Side-chain changes in an antibody Fv designed against a PAAR domain protein

The target was a PAAR domain-containing protein from Gammaproteobacteria, possibly a single domain of a longer chain. Its binding site spanned strands and loops, with an exposed phenylalanine among charged and polar residues.

Target sequence: MNGKRVICLGDPTDHGGKVISAAQVKTTVNGRPVTTEGDLVYCPQCKGTFPITEGSPVMRFKGKGVVYEGMKTACGAILFASADELVIKS

Starting Fv: VH: EVQLVESGGGLVQPGGSLRLSCAASGYTFSDHIMNWVRQAPGKGLEWVGMIIVGADVKRYNQKFKDRFTISVDKSKNTLYLQMNSLRAEDTAVYYCARIGLYSQSSGLGYWGQGTLVTVSS VL: DIQMTQSPSSLSASVGDRVTITCRASKTINNNLAWYQQKPGKAPKLLIYSASTLQSGVPSRFSGSGSGTDFTLTISSLQPEDFATYYCQQSDTTVLTFGQGTKVEIK

Co-folded model of the target and the binder:
Amino acid sequence: MNGKRVICLGDPTDHGGKVISAAQVKTTVNGRPVTTEGDLVYCPQCKGTFPITEGSPVMRFKGKGVVYEGMKTACGAILFASADELVIKS
Amino acid sequence: EVQLVESGGGLVQPGGSLRLSCAASGYTFSDHIMNWVRQAPGKGLEWVGMIIVGADVKRYNQKFKDRFTISVDKSKNTLYLQMNSLRAEDTAVYYCARIGLYSQSSGLGYWGQGTLVTVSS
Amino acid sequence: DIQMTQSPSSLSASVGDRVTITCRASKTINNNLAWYQQKPGKAPKLLIYSASTLQSGVPSRFSGSGSGTDFTLTISSLQPEDFATYYCQQSDTTVLTFGQGTKVEIK
Repeated sequence: MNGKRVICLGDPTDHGGKVISAAQVKTTVNGRPVTTEGDLVYCPQCKGTFPITEGSPVMRFKGKGVVYEGMKTACGAILFASADELVIKS
Repeated sequence: EVQLVESGGGLVQPGGSLRLSCAASGYTFSDHIMNWVRQAPGKGLEWVGMIIVGADVKRYNQKFKDRFTISVDKSKNTLYLQMNSLRAEDTAVYYCARIGLYSQSSGLGYWGQGTLVTVSS
Repeated sequence: DIQMTQSPSSLSASVGDRVTITCRASKTINNNLAWYQQKPGKAPKLLIYSASTLQSGVPSRFSGSGSGTDFTLTISSLQPEDFATYYCQQSDTTVLTFGQGTKVEIK
């Protein structure tokens, strides 16, 4: 958890996509809902919607881990946190 | 056709500042990730940082994070590298590079010719 | 950060030789590896991405293999124009890392 950036609704991927769901937690960062494993990402490169396949093993909500920057979707896209240069410690 | 042209290199004293430009054409600028890569004389390639242009999300090699800033001007299709507090070890050719498709995993498919920065007393 | 280690640092080979260059990642990068060729005074040129996918316009004598941590670039029959330095680069994280390079000299 040390110094990891949390992925939120609307955050981009390296495939040119973005996170389109954040239904599982009410916690926000900079006013945007935090994501968990299984939340959906639109991917224009892979032409579809793909779940986030990774999550924190320790910070979990109803069995689904909170998603940090660098975690991936089912199509292999890498998630980037929108908060530039910010590090959110957990 | 994709074209990337760097400019703004030159001679600068230690402690000085310099802004590099990369003029991009032949594609939709905001759809792609852009990167800065440098190469010191006789040395290997070193990643400086990147920007997801459409989201304005930037990441840096931590070595440069406090001294170098990446930015864009979308109206001019131009990528910038602002370099501050320059040191002799920052002497290098600086390249801008675009990913080959939409993903960093597609590699850096398009490169400019590079611009030389020399930091010397 | 993921460290990328290339081997060897340099080599000499004759025209027609089969040349292999290796790249090892300090942790798994799946198939998120690219290979570049750089000739003196020129920008790097992408040869291979996703470990084994040949970039358009690159001669078929170049090939890539491997996954996880160990990767290989092969030139099946070395040509005079293949005199260059070769770099691997990982893209498995939000930070890109290059290997230190392998110089190929033709003798």

The structures and effects described here come from computational prediction and may differ from real binding. Heavy- and light-chain residues carry the prefixes H: and L:, unprefixed residues belong to the target, and numbering runs sequentially along each chain.

At the start, H:Met50, H:Ile52, H:Val57, H:Arg59 and L:Thr94 gathered around Phe80. H:Ile33 lay against Asp14, CDR-H3 reached His15 and Gln45, and L:Asp92 formed a salt bridge with Lys72. Each design was compared with the parent, meaning the best design up to that point.

1. The change H:V57W, in CDR-H2, had a strongly negative predicted effect. Valine had rested against Phe80 and Ser82, whereas the tryptophan design could not be placed reliably on the target. The indole was probably too large for a space that suited a small branched side chain.

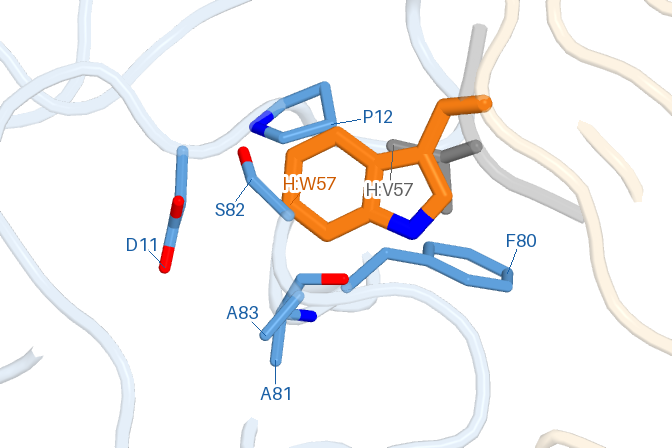
H:V57W laid onto the parent's pose near Pro12, Phe80 and Ser82, with the old side chain gray, the new one orange and target residues blue. Only one of the repeated predictions is pictured each time, with dashes for its possible hydrogen bonds; the text follows the consensus of the predictions, so the two can differ.

2. With L:T94I, in CDR-L3, predicted affinity was essentially unchanged. Isoleucine kept threonine's contacts with Glu69 and Phe80 and also reached Gly70 and Ile78. The extra nonpolar contact may have been offset by losing a hydroxyl beside the charged Glu69. Threonine was retained.

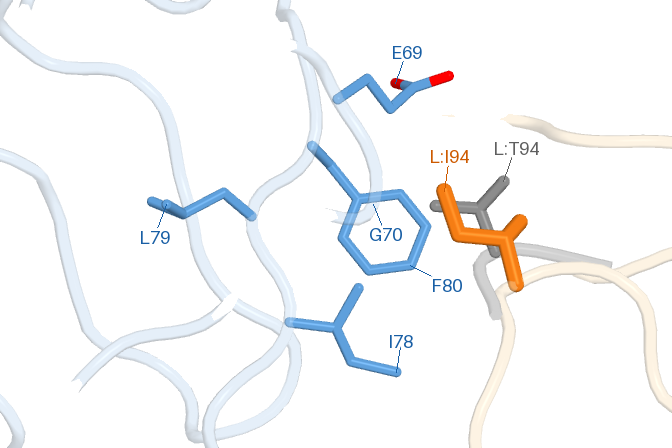
L:T94I with Glu69, Gly70, Ile78 and Phe80.

3. H:R59E, in CDR-H2, made the design far less likely to bind, by the model. Despite lying near the like-charged Arg5, the arginine had formed salt bridges with Glu69 and Asp84, hydrogen-bonded to the Ala81 backbone and packed against Arg5 and Phe80. Glutamate gave no dependable pose, plausibly because it could not replace those bonds and faced acidic neighbors.

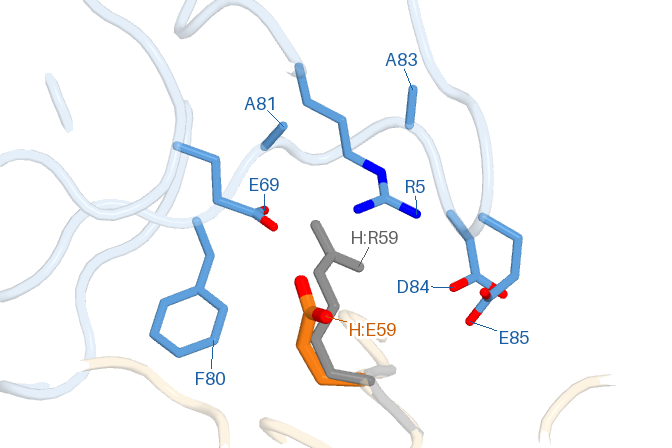
H:R59E laid onto the parent's pose, with Arg5, Glu69, Phe80, Ala81 and Asp84.

4. H:Y102R, in CDR-H3, produced a better predicted binder. Tyrosine had packed against Gln45, while arginine only brushed Asp14, His15, Gly16, Pro44 and Gln45. Nearby, H:Gln104 now settled against Asp14. The benefit may have come from that adjustment of the loop or from positive charge near Asp14, although no salt bridge appeared. This design became the parent.

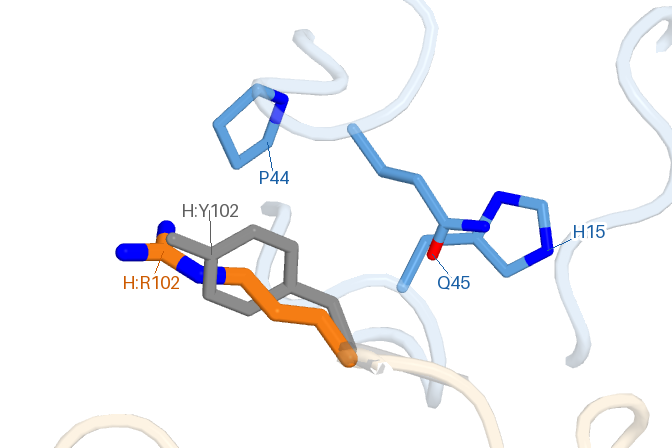
H:Y102R with His15, Pro44 and Gln45.

5. Predicted affinity fell sharply with H:I52T, in CDR-H2. Isoleucine had packed against Phe80, but the smaller, more polar threonine made no lasting contact with the target. L:Thr94 gained a hydrogen bond to Glu69, and the framework residue H:Lys65 came near the like-charged Arg5. Loss of nonpolar cover on Phe80 was the likeliest cause.

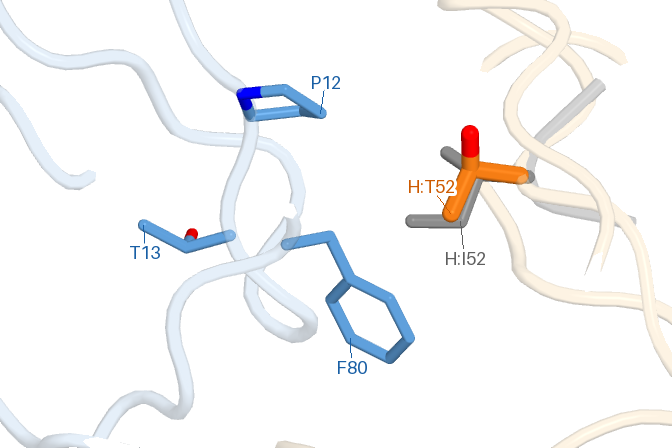
H:I52T with Pro12, Thr13 and Phe80.

6. The design carrying L:T93L, in CDR-L3, was a much poorer predicted binder. Threonine had only grazed Ile78, yet leucine left the model without a convincing complex. So faint a contact did not explain the loss, though the change may have disturbed the loop holding L:Asp92 and L:Thr94 against the target.

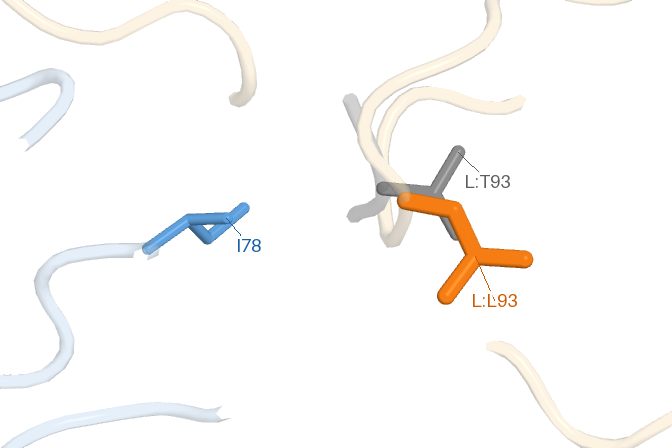
L:T93L with Ile78.

7. For H:R59I, the predicted effect was strongly negative. The parent's arginine bridged to Glu69, bonded to the Ala81 backbone and lay against Arg5 and Phe80; with isoleucine, no reliable pose emerged. Since both a neutral and an acidic replacement fared badly, arginine's reach and polar bonds appeared to outweigh any repulsion from Arg5.

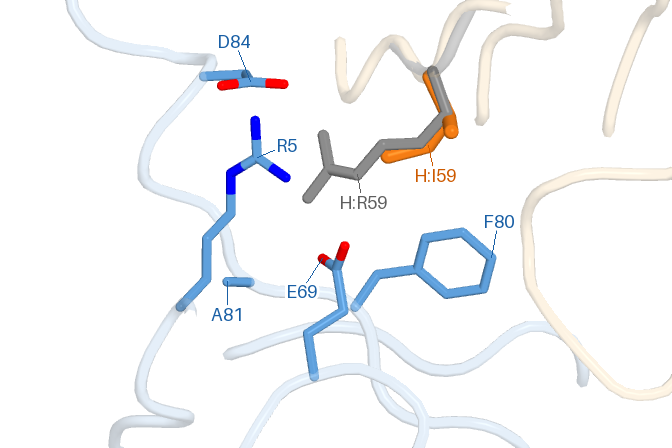
H:R59I laid onto the parent's pose, with Arg5, Glu69, Phe80 and Ala81.

8. H:G54Y, in CDR-H2, raised predicted affinity. Glycine had made no consistent contact, whereas tyrosine packed against Gly16 and hydrogen-bonded to the backbone of Thr13 and Gly16. A target glycine leaves the main chain accessible, which probably suited a flat ring tipped with a hydroxyl. The change was carried forward alongside H:Y102R.

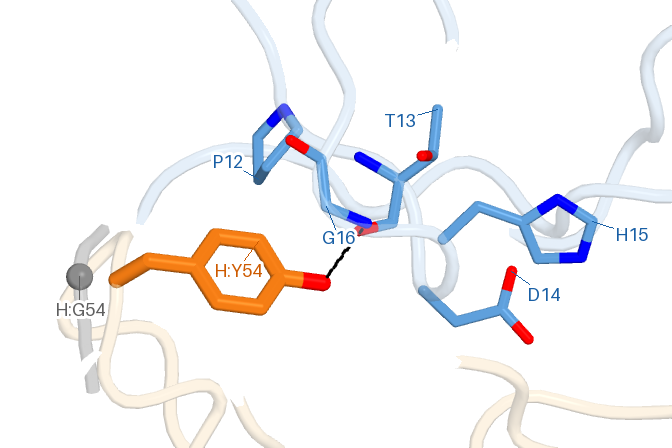
H:G54Y with the target stretch from Pro12 to Gly16.

9. By the model, H:L101P, in CDR-H3, made binding less likely. Neither leucine nor proline held a contact with the target. H:Tyr54 and H:Val57 gained packing against Pro12, and H:Tyr54 bonded to the Gly17 backbone, but the backbone of H:Gln104 lost its hydrogen bond to Asp14. Proline's constrained geometry may have reshaped the loop.

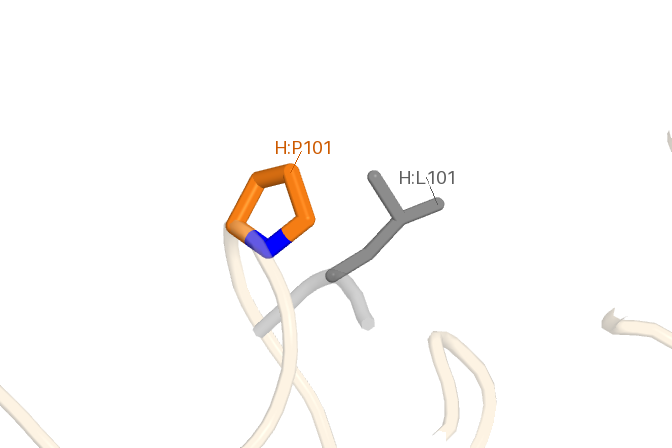
H:L101P, with no target residue close enough to be drawn.

10. H:S103K, also in CDR-H3, gave a poorer predicted binder. Serine had lightly touched Asp14, His15 and Gln45, but lysine found no steady partner and the pose shifted. H:Ile52 and H:Tyr54 met Pro12 and H:Tyr54 bonded to the Gly17 backbone, while H:Gln104 lost both its packing and its hydrogen bond with Asp14. A small side chain seemed to let this loop sit closer.

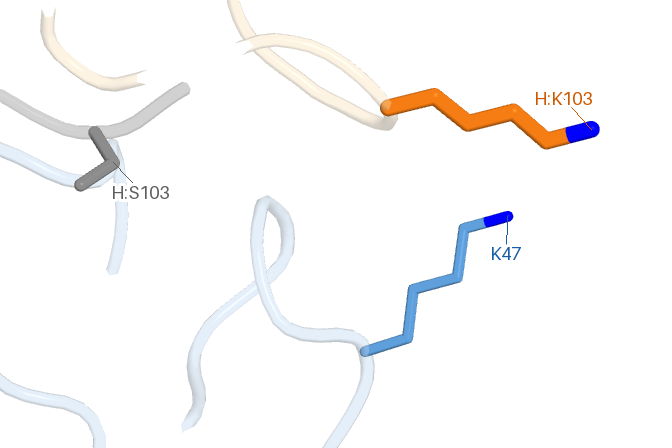
H:S103K with Lys47, the parent laid onto the new pose.

11. H:I33Y, in CDR-H1, lowered predicted affinity greatly. Tyrosine kept isoleucine's packing against Asp14 and also reached Phe80, while the Pro12 and Gly17 contacts of design 9 reappeared. These additions did not account for the decline. The ring may have crowded the space between Asp14 and Phe80.

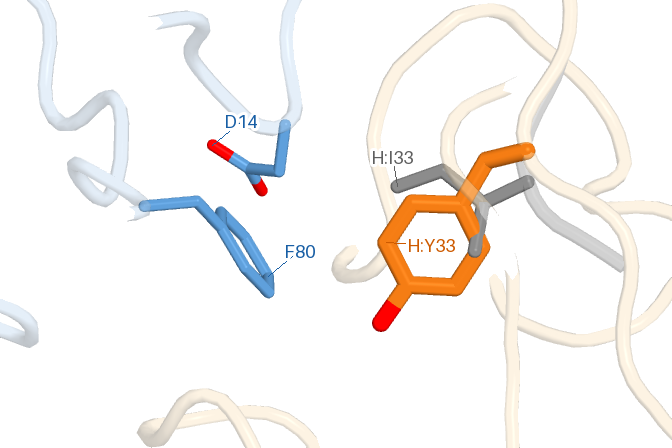
H:I33Y with Asp14 and Phe80.

12. The predicted effect of H:I33R was strongly negative. Where isoleucine had packed against Asp14, arginine only skimmed Asp14 and Phe80 and formed no salt bridge. The pose moved: H:Gln104 let go of Asp14, and H:Tyr54 exchanged its bond to Gly16 for one to Gly17 while gaining contact with Pro12. Together with design 11, this suggested little room for larger side chains.

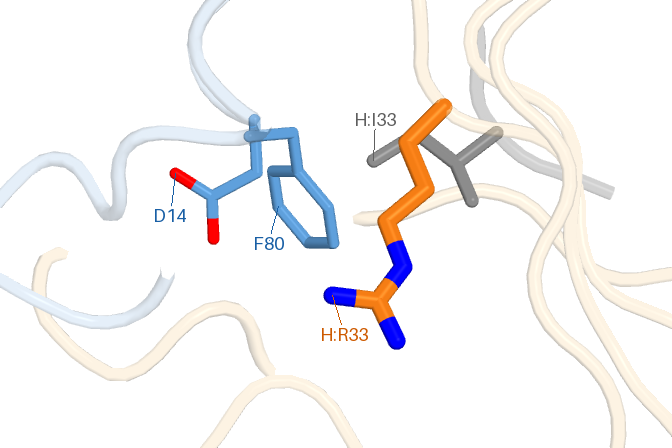
H:I33R with Asp14 and Phe80.

13. With H:V57D, the Fv was much less likely to bind, by the model. Valine's packing against Phe80 and Ser82 gave way to an uncertain pose. Aspartate is similar in size, so the probable cost was placing a charge against the aromatic ring. With design 1, this pointed to a need for both modest size and nonpolar character.

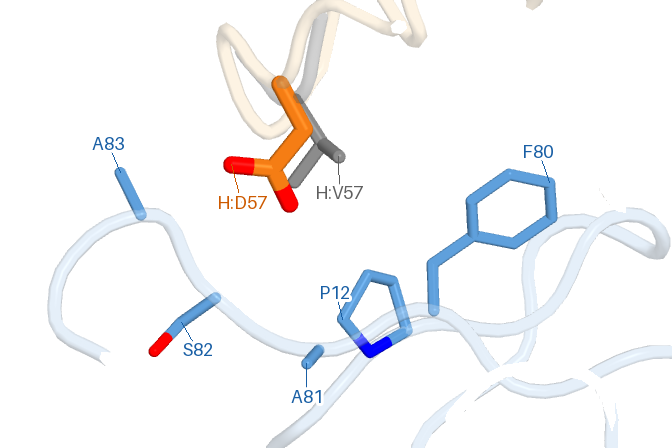
H:V57D with Pro12, Phe80 and Ser82.

14. Predicted affinity fell with H:I52F. Phenylalanine preserved isoleucine's contact with Phe80 and extended to Thr13 and Asp14, but H:Arg59 no longer packed against Arg5. The loss was milder than with threonine, suggesting that the ring supplied the nonpolar surface but fitted less well.

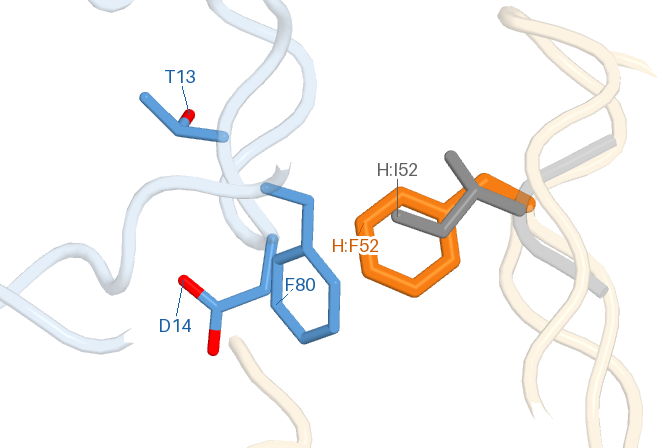
H:I52F with Thr13, Asp14 and Phe80.

15. H:I52E yielded a far poorer predicted binder. Isoleucine had covered part of Phe80, and with glutamate the model found no trustworthy arrangement. A carboxylate was probably ill suited to a site between that ring and the acidic Asp14, consistent with the nonpolar preference seen in designs 5 and 14.

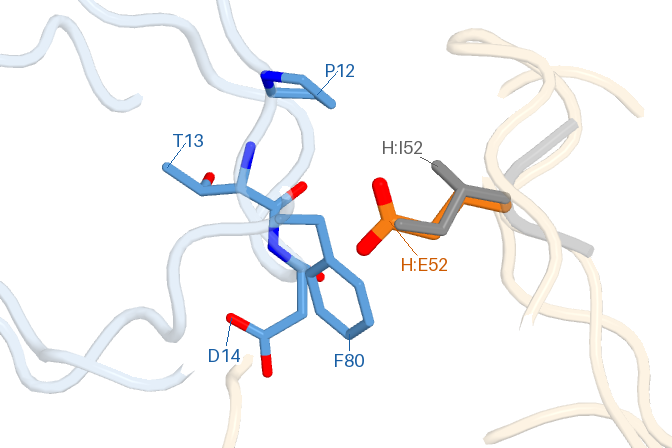
H:I52E laid onto the parent's pose, with Pro12, Thr13, Asp14 and Phe80.

16. For L:S91L, in CDR-L3, the predicted effect was positive. Leucine, like serine, made only glancing contact with Ile78, but H:Gln104 now packed against that residue. The gain was therefore probably indirect, with the larger side chain supporting CDR-H3 against the target. The change was kept.

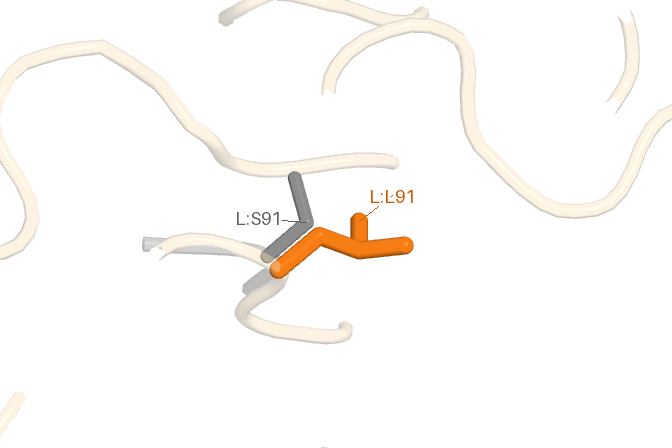
L:S91L, with no target residue close enough to be drawn.

The best design overall combined H:G54Y/H:Y102R/L:S91L. It was a far better predicted binder than the starting Fv, and its interface was modelled with confidence.

Final Fv: VH: EVQLVESGGGLVQPGGSLRLSCAASGYTFSDHIMNWVRQAPGKGLEWVGMIIVYADVKRYNQKFKDRFTISVDKSKNTLYLQMNSLRAEDTAVYYCARIGLRSQSSGLGYWGQGTLVTVSS VL: DIQMTQSPSSLSASVGDRVTITCRASKTINNNLAWYQQKPGKAPKLLIYSASTLQSGVPSRFSGSGSGTDFTLTISSLQPEDFATYYCQQLDTTVLTFGQGTKVEIK

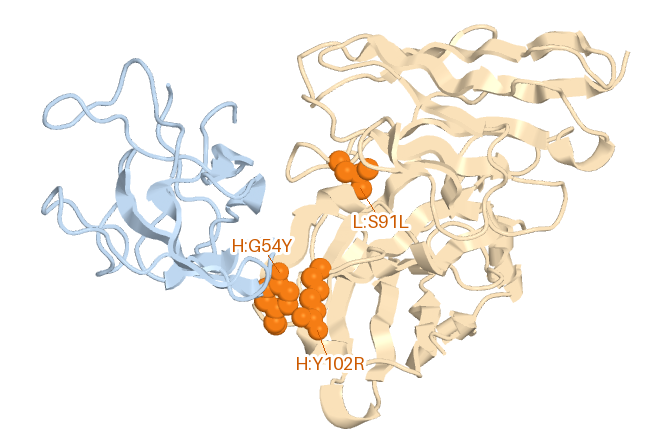
The final complex, with the target pale blue, the Fv pale orange and the side chains that differ from the start as orange spheres.

Against this target, the predictions favored a close-fitting nonpolar surround for Phe80, supplied by H:Met50, H:Ile52 and H:Val57. Polar anchors flanked it: the long, basic H:Arg59 engaged Glu69 and the Ala81 backbone, and the acidic L:Asp92 paired with Lys72. L:Thr94 hydrogen-bonded to Glu69, although isoleucine served about as well.

Along the stretch from Pro12 to Gly16, the model favored H:Tyr54, whose ring and hydroxyl addressed the exposed backbone, and the compact H:Ile33 against Asp14. In CDR-H3, the small H:Ser103 bonded to His15, and H:Gln104 contacted Asp14 and Ile78. H:Arg102 and L:Leu91 were preferred despite little direct contact, perhaps because they positioned that loop.

The predictions argued against larger side chains at H:33, H:52, H:57 and H:103, polar or acidic substitutes beside Phe80, replacing H:Arg59, proline at H:101 and leucine at L:93. Extra contacts alone did not raise predicted affinity; the favored changes added to the interface while preserving the packing around Phe80 and the hold on Asp14.